Interviewer: The target is gamma-glutamyl-gamma-aminobutyrate hydrolase from an Acidobacteriota bacterium, possibly just one domain of it: MKRPLIALPMRFSTETDNFYLRRHYAEALYQAGATPIYVPLIPESIYIEDLISRCDGVVLTGSHSDVDPARYGREPHPQLGPVIWARDEVDMLLLKAAEERQLPVLATCFGMQSLTVYRGGTLLQDIPSQVQSPIKHQQGAPSEPPSHSIRIKPDSILAQLAGGIRAQVNSHHHQAVDSVGQGLEPMAWAPDGVIEAVVNTKSEQLIMAVQWHPELSFDSDPFSRDLFAWFVARVEQRRS

The starting binder is a nanobody: EVQLVESGGGLVQAGGSLRLSCVASGITISDRVLAWYRQPPGNERDWVATISSGRTNYADSVKGRFTVSRDNAKNTLYLQMNSLEPEDTATYYCWDFEEDIWGQGTLVTVSS

Co-folded model of the target and the binder:
């Protein structure tokens, strides 16, 4: 049996003019039993549709960029970070293609935010200035260890993977979900009320999105390993 | 002992309004994640709305019609339901995330 083929959008570096992605996503998916492939940021529906027609699942990766606030009807906040139009567009095309084919999606960090916007939701553009009594969500170095707690909805798949309704996660984001969008239900929260996970309830399509970086802690954290293993197992179930 | 007690359900005509209350005891509701869920007859519980640290989120089917709020002085969570439709018929539950405690529910019936 061939390993499931899982697509991952890359990042774009304006400094080096490169599409790139760090090793962690690919290694986590390979160890979980999948064949990861990187998607260059070619924002053409024909390209993305052709690629996704050959894939078994999608992992929407993190990015250093912020989603363009025009996509959710907002003016840019003074603390808005860089916008990479090609990444925004590729994420929208990936989500559309995956939805049309009912492919499983796991989204992390930026990927959760682009999913939210795809579903008509909105983002808080800067947690420090827009969240009441915020905690630190941009932890810095070292990047792998957890930096804050989350609370997880009981009886959820995420709570089962975490081994309870409380977990510790890393955090590398300054934006957050504001309105969750169509067919998304929040599943986890930080102590300041920032939404840390959502799931799809619109259809039978499997979508799990988390605001942290489980790929960075894959080597040391059973919760992170179980999340990727669970996702790949569900991709396998879907195609068999 | 932690308890949540819902009230305010009843029979209402389509297009009407109701306000549900969820009175908490044994916890202070300020700054907690609290939610409303509903269970239509013969179906699973569906998420309706969540309030966390002054922010609110709503399921698509109720957005623009329902408003969740809390009154810290009365230790009470509210769900204001406007423009009710027959599809809103359900038993409505409030839920406290931290203690994983549900209320006993209050029945809302919307007649056409």
């Amino acid at each position: 049996m061939k390993r499931p083929l899982i697509a991952l959008p890359m990042r774009f570096s304006t400094e080096t003019d490169n599409f790139y992605l760090r090793r962690h996503y690919a290694e986590a998916l390979y160890q979980a039993g999948a064949t990861p492939i990187y998607v260059p940021l070619i924002p053409e529906s024909i390209y993305i549709e052709d690629l996704i027609s050959r894939c078994d699942g999608v992992v929407l990766t993190g990015s250093h960029s912020d989603v363009d606030p025009a996509r959710y009807g907002r003016e840019p906040h003074p603390q808005l970070g860089p916008v990479i139009w090609a990444r925004d567009e590729v994420d929208m095309l990936l989500l559309k293609a995956a939805e049309e084919r009912q492919l499983p999606v796991l989204a992390t960090c930026f990927g959760m935010q682009s999913l939210t916007v795809y579903r008509g939701g909105t983002l808080l553009q800067d947690i420090p200035s827009q969240v009441q009594s915020p905690i630190k969500h941009q932890q810095g170095a070292p990047s792998e260890p957890p930096s804050h707690s989350i609370r997880i909805k009981p009886d959820s798949i995420l709570a089962q993977l975490a081994g309870g309704i409380r977990a510790q996660v890393n955090s590398h984001h300054h934006q957050a979900v504001d309105s969750v969008g169509q067919g998304l239900e929040p599943m986890a929260w930080a102590p300041d009320g920032v939404i840390e996970a959502v799931v799809n309830t619109k259809s039978e399509q499997l979508i799990m999105a988390v605001q942290w970086h489980p790929e960075l802690s894959f080597d040391s954290d059973p919760f992170s390993r179980d999340l990727f293993a669970w996702f790949v197992a569900r991709v396998e179930q879907r195609r068999s | 002992e932690v308890q949540l007690v819902e009230s305010g359900g009843g029979l209402v005509q389509a297009g009407g309004s109701l306000r549900l209350s969820c009175v908490a005891s044994g916890i202070t509701i300020s700054d907690r994640v609290l939610a409303w869920y509903r269970q239509p007859p013969g179906n699973e519980r569906d998420w309706v709305a969540t309030i966390s640290s002054g922010r609110t989120n709503y399921a698509d089917s109720v957005k623009g019609r329902f408003t969740v709020s809390r009154d810290n002085a009365k230790n009470t969570l509210y769900l204001q339901m406007n423009s009710l439709e027959p599809e809103d018929t359900a038993t409505y539950y409030c839920w406290d995330f931290e203690e994983d405690i549900w209320g006993q529910g209050t029945l809302v019936t919307v007649s056409s």

Where does it sit?

Designer: Across strands and loops around target W189. Binder V33 and T50 rest on that tryptophan, CDR3 covers target R151 to P154, and CDR2 hydrogen-bonds to the target backbone at D178, V180, D192 and G193. Framework residues Y37 and W47 meet target E185. Numbering is sequential along each chain, with no antibody scheme. Every structure and binding effect here is computed, not measured.

Interviewer: What does E98D do in CDR3?

Designer: It is predicted to be neutral. The shorter aspartate keeps the salt bridge to target R151 but stops packing against it, so that packing seems to matter little. The starting design remains the incumbent, the best so far, on which the next round builds.

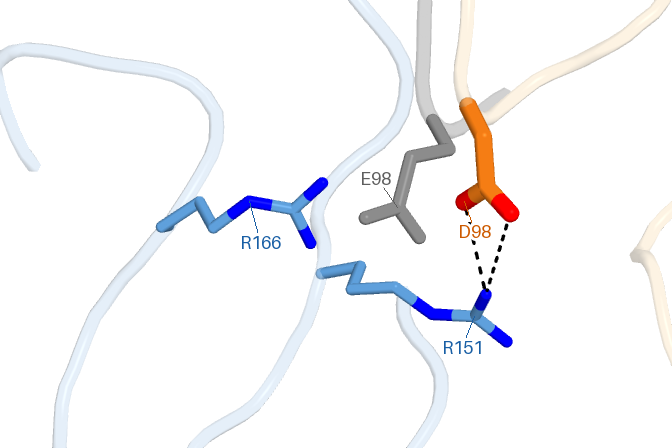
E98D beside target R151 and R166, with the old side chain gray, the new one orange and target residues blue. Here and below, any dashes link polar atoms that lie close in one sampled model; the discussion ignores those that don't recur across predictions.

Interviewer: And R55I in CDR2?

Designer: Predicted affinity is about the same, so the incumbent stays. Isoleucine preserves the contact with target L124, but its nonpolar side chain cannot supply arginine's hydrogen bond to the target G193 backbone. That bond appears dispensable here.

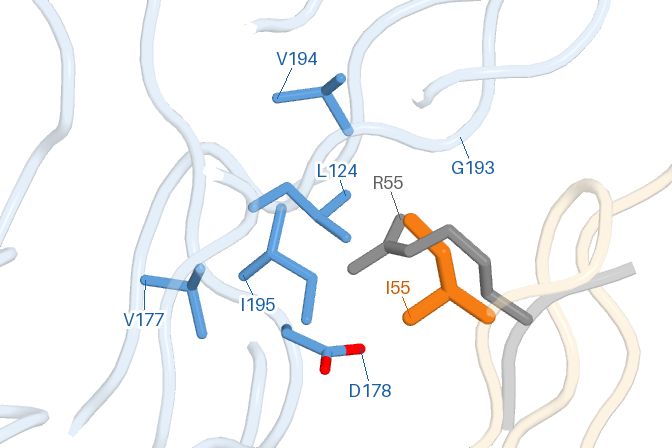
R55I with target L124, D178 and G193.

Interviewer: How does V33R fare in CDR1?

Designer: It underperforms in silico and is dropped. Valine lies against target W189, whereas arginine cannot be placed reliably. A long, charged chain may fit poorly where a compact hydrophobic one meets the ring.

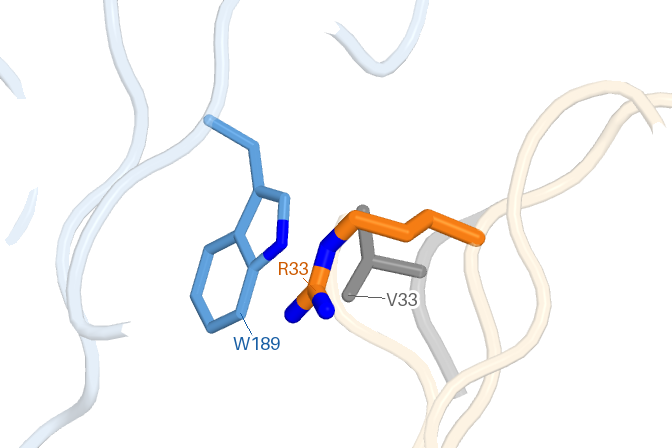
V33R beside target W189.

Interviewer: What about N57R, W95Y and F97V together?

Designer: Predicted affinity falls, and the incumbent stands. The changes replace N57, which bonds to the target backbone at D178 and V180, and shrink both aromatics covering target K153 and P154. The new arrangement is uncertain, and no single change can be blamed.

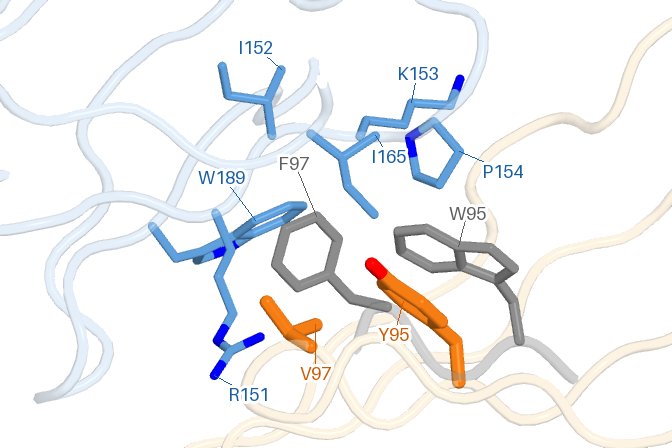
F97V and W95Y with target R151, K153, P154 and W189.

Interviewer: And T50W, S52R and N57L, all in CDR2?

Designer: That variant is predicted to bind more weakly and is set aside. In the incumbent, T50 touches target W189, while S52 and N57 bond to the target backbone. Added bulk or lost hydrogen bonds could be responsible, but there is no dependable pose to check.

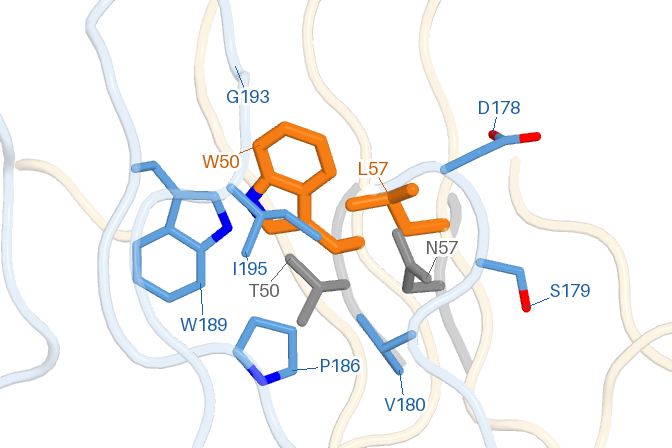
N57L and T50W with target D178, V180, W189 and G193.

Interviewer: What happens with F97L in CDR3?

Designer: Predicted affinity rises, making this the incumbent. Phenylalanine spans target R151 through P154 and W189, while leucine contacts just R151 and W189. Since less contact does better, the rigid ring may be an awkward fit.

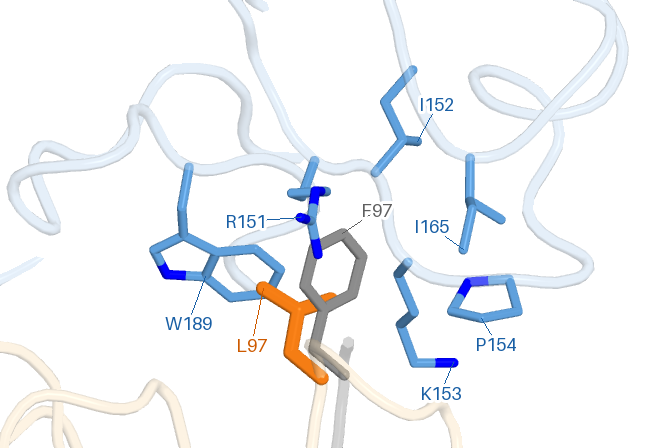
F97L among target R151, I152, K153, P154 and W189.

Interviewer: And L97A at the same position?

Designer: Predicted affinity is far higher, and alanine is carried forward. It only grazes target R151 and W189. Elsewhere, binder D100 gains contact with target I165, while binder Y37 and K63 lose hydrogen bonds to target E185 and S179, respectively. These contacts don't explain so large a gain, though a smaller residue might let the loop settle differently.

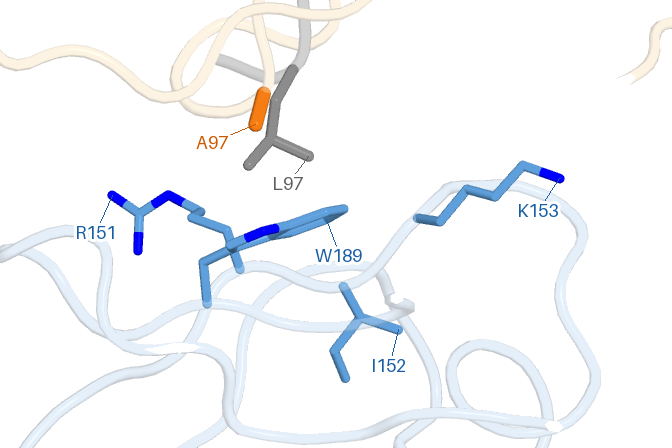
L97A with target R151, I152, K153 and W189.

Interviewer: How does N57Y do?

Designer: It is predicted to be strongly deleterious and is not kept. Tyrosine trades asparagine's backbone bonds at target D178 and V180 for one at G193, and lies against V180 and I195. Although the framework gains contacts, binder S52, S53 and D60 lose their bonds to the target backbone. S52's partner was G193, so tyrosine may be competing with it.

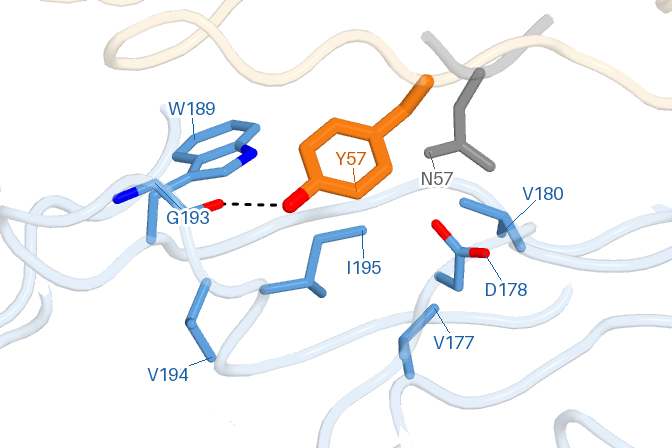
N57Y with target D178, V180, G193 and I195.

Interviewer: The next round combines T50F, R55Y and W95M. What follows?

Designer: Predicted affinity falls sharply, leaving the incumbent in place. There, T50 and W95 both touch target W189, and R55 forms a salt bridge with target D178. Uncharged tyrosine cannot keep that bridge, but without a trustworthy structure the cause stays open.

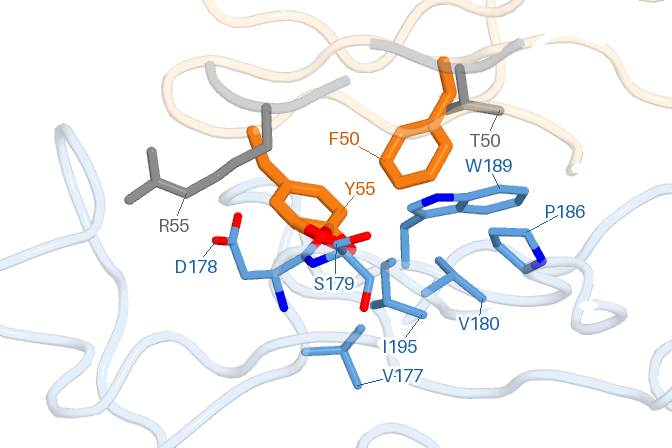
R55Y and T50F with target D178, P186 and W189.

Interviewer: What about R55Q, N57R and E98W?

Designer: This set underperforms badly in silico and is discarded. It removes the charge facing target D178, replaces the backbone-binding asparagine, and puts a bulky ring where binder E98's backbone bonds to target R166. Any of these might matter, as the new contacts cannot be modelled with confidence.

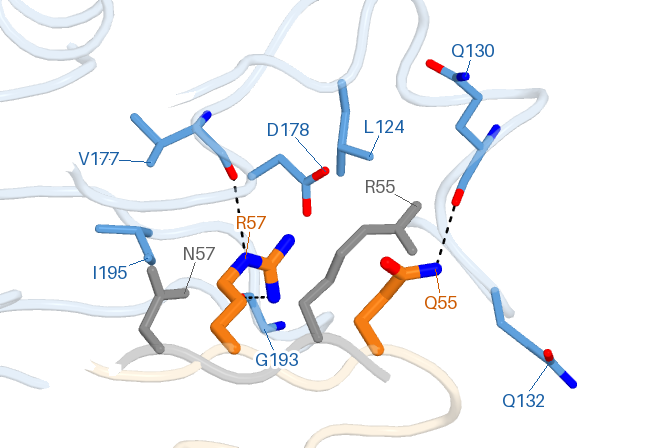
N57R and R55Q with target L124, D178, G193 and I195.

Interviewer: And G54Q in CDR2?

Designer: Predicted affinity is lower, so glycine stays. It has no lasting target contact, whereas glutamine hydrogen-bonds to target Q132. However, neighbouring binder S53 loses its bond to the target D192 backbone. Glycine may allow a loop shape worth more than the added bond.

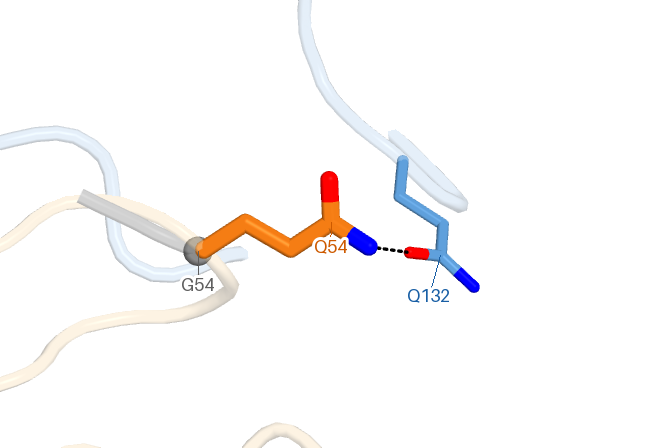
G54Q beside target Q132.

Interviewer: What do S52A, N57Y and A97L do together?

Designer: They outperform the incumbent in silico, and all are kept. A52 gives up serine's bond to target G193 and leans on W189. Y57 bonds to that G193 backbone and covers target V180 and I195, while L97 restores packing against target R151 and W189. Binder S53 shifts its bond from target D192 to P191, and the backbone of binder D31 reaches target R151.

Tyrosine alone was strongly disfavored, so removing the serine hydroxyl plausibly ends a competition for G193. Position 97 changes too, however, so that explanation is not isolated.

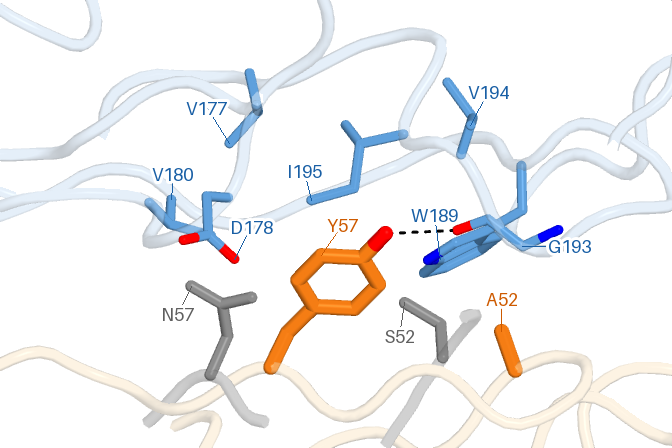
N57Y and S52A with target V180, W189, G193 and I195.

Interviewer: How about L34M, Y58R and D100N?

Designer: The result is predicted to bind more tightly and becomes the incumbent. Binder D100 sits near target D155, acid beside acid. Asparagine removes that like-charge pairing and hydrogen-bonds to D155, still touching target P154. This is the most visible explanation, but positions 34 and 58, which make no steady target contact before or after, could contribute indirectly.

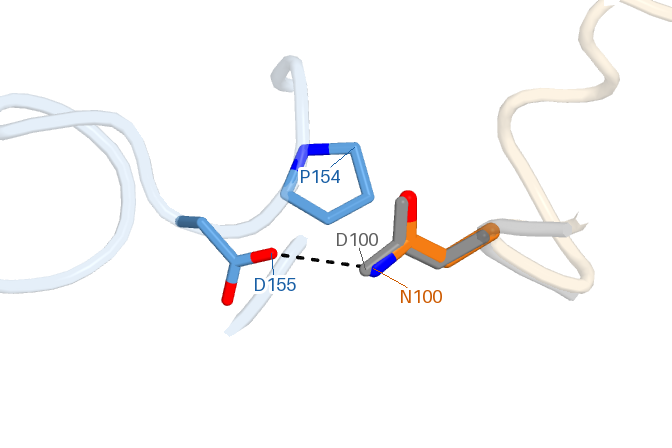
D100N beside target P154 and D155.

Interviewer: What does T50I do?

Designer: Predicted affinity is essentially unchanged, and threonine stays. Isoleucine keeps the contact with target W189 and adds P186, while binder W47 gains a bond to the target L184 backbone. Meanwhile, binder D46 approaches the similarly charged target E185, and binder L97 loses target I152. The gains and losses may cancel.

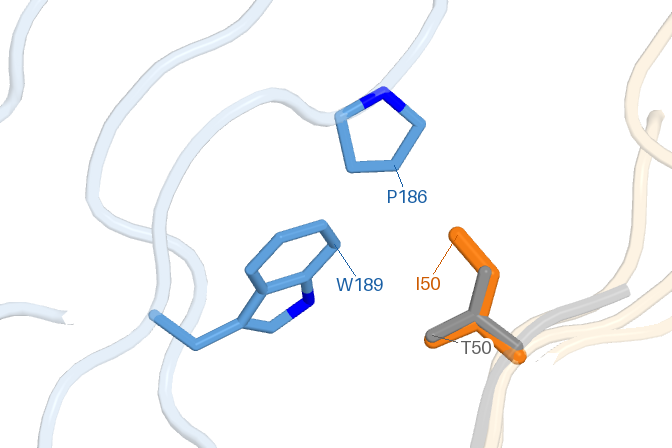
T50I with target P186 and W189.

Interviewer: And R32T, Y57N and L97F?

Designer: The combination is predicted to be deleterious, so the incumbent holds. Position 32 only brushes target R151 either way. N57 retains target I195 but loses tyrosine's contacts with D178, V180 and G193. F97 gains target I165 while losing I152, K153 and W189. Both sets of losses are plausible causes, and this round cannot separate them.

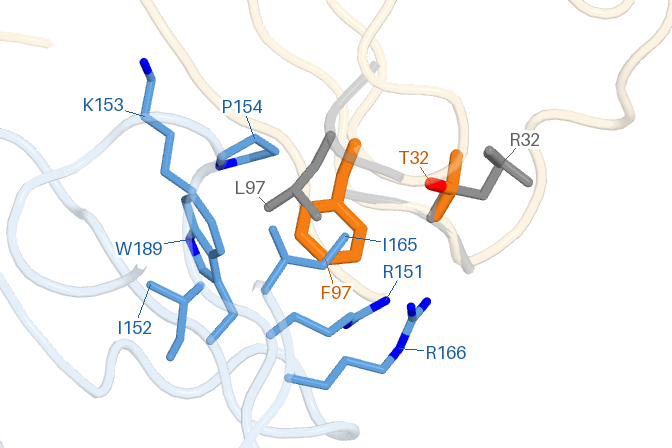
L97F and R32T with target R151, K153, I165 and W189.

Interviewer: Which design is best overall?

Designer: The one carrying L34M, S52A, N57Y, Y58R, F97L and D100N: EVQLVESGGGLVQAGGSLRLSCVASGITISDRVMAWYRQPPGNERDWVATIASGRTYRADSVKGRFTVSRDNAKNTLYLQMNSLEPEDTATYYCWDLEENIWGQGTLVTVSS

Its predicted affinity is far higher than the starting design's, and its interface is modelled with confidence.

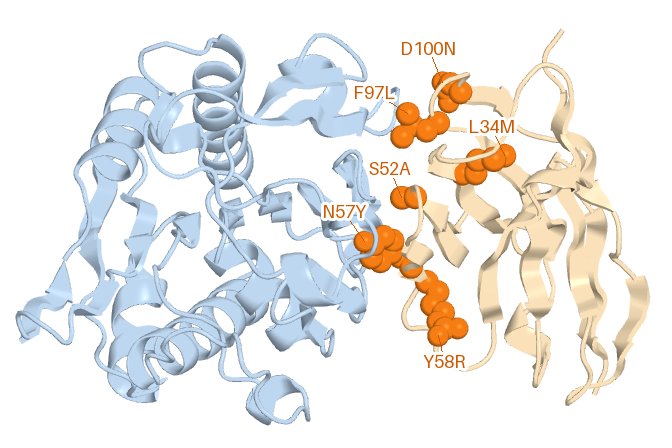
The final complex, with the target pale blue, the binder pale orange and side chains that differ from the start as orange spheres.

Interviewer: So what does this target want from a binder?

Designer: The predictions favor modest side chains around target W189: binder V33, T50, A52 and L97. At 97, leucine or alanine is preferred to phenylalanine, with alanine ahead in their only direct comparison. Tyrosine at 57 covers target V180 and I195, but is favored only in the company of A52 and L97.

Around that core, the best model pairs binder R55 with target D178, binder E98 with target R166, and neutral binder N100 with target D155. Binder W95 covers target K153 and P154, while framework Y37 and W47 hold target E185.

The predictions argue against arginine at 33, glutamine for glycine at 54, tyrosine at 57 alongside S52, and the tested combinations with an aromatic at 50 or arginine at 57. They favor neighbours that fit together over simply adding contacts.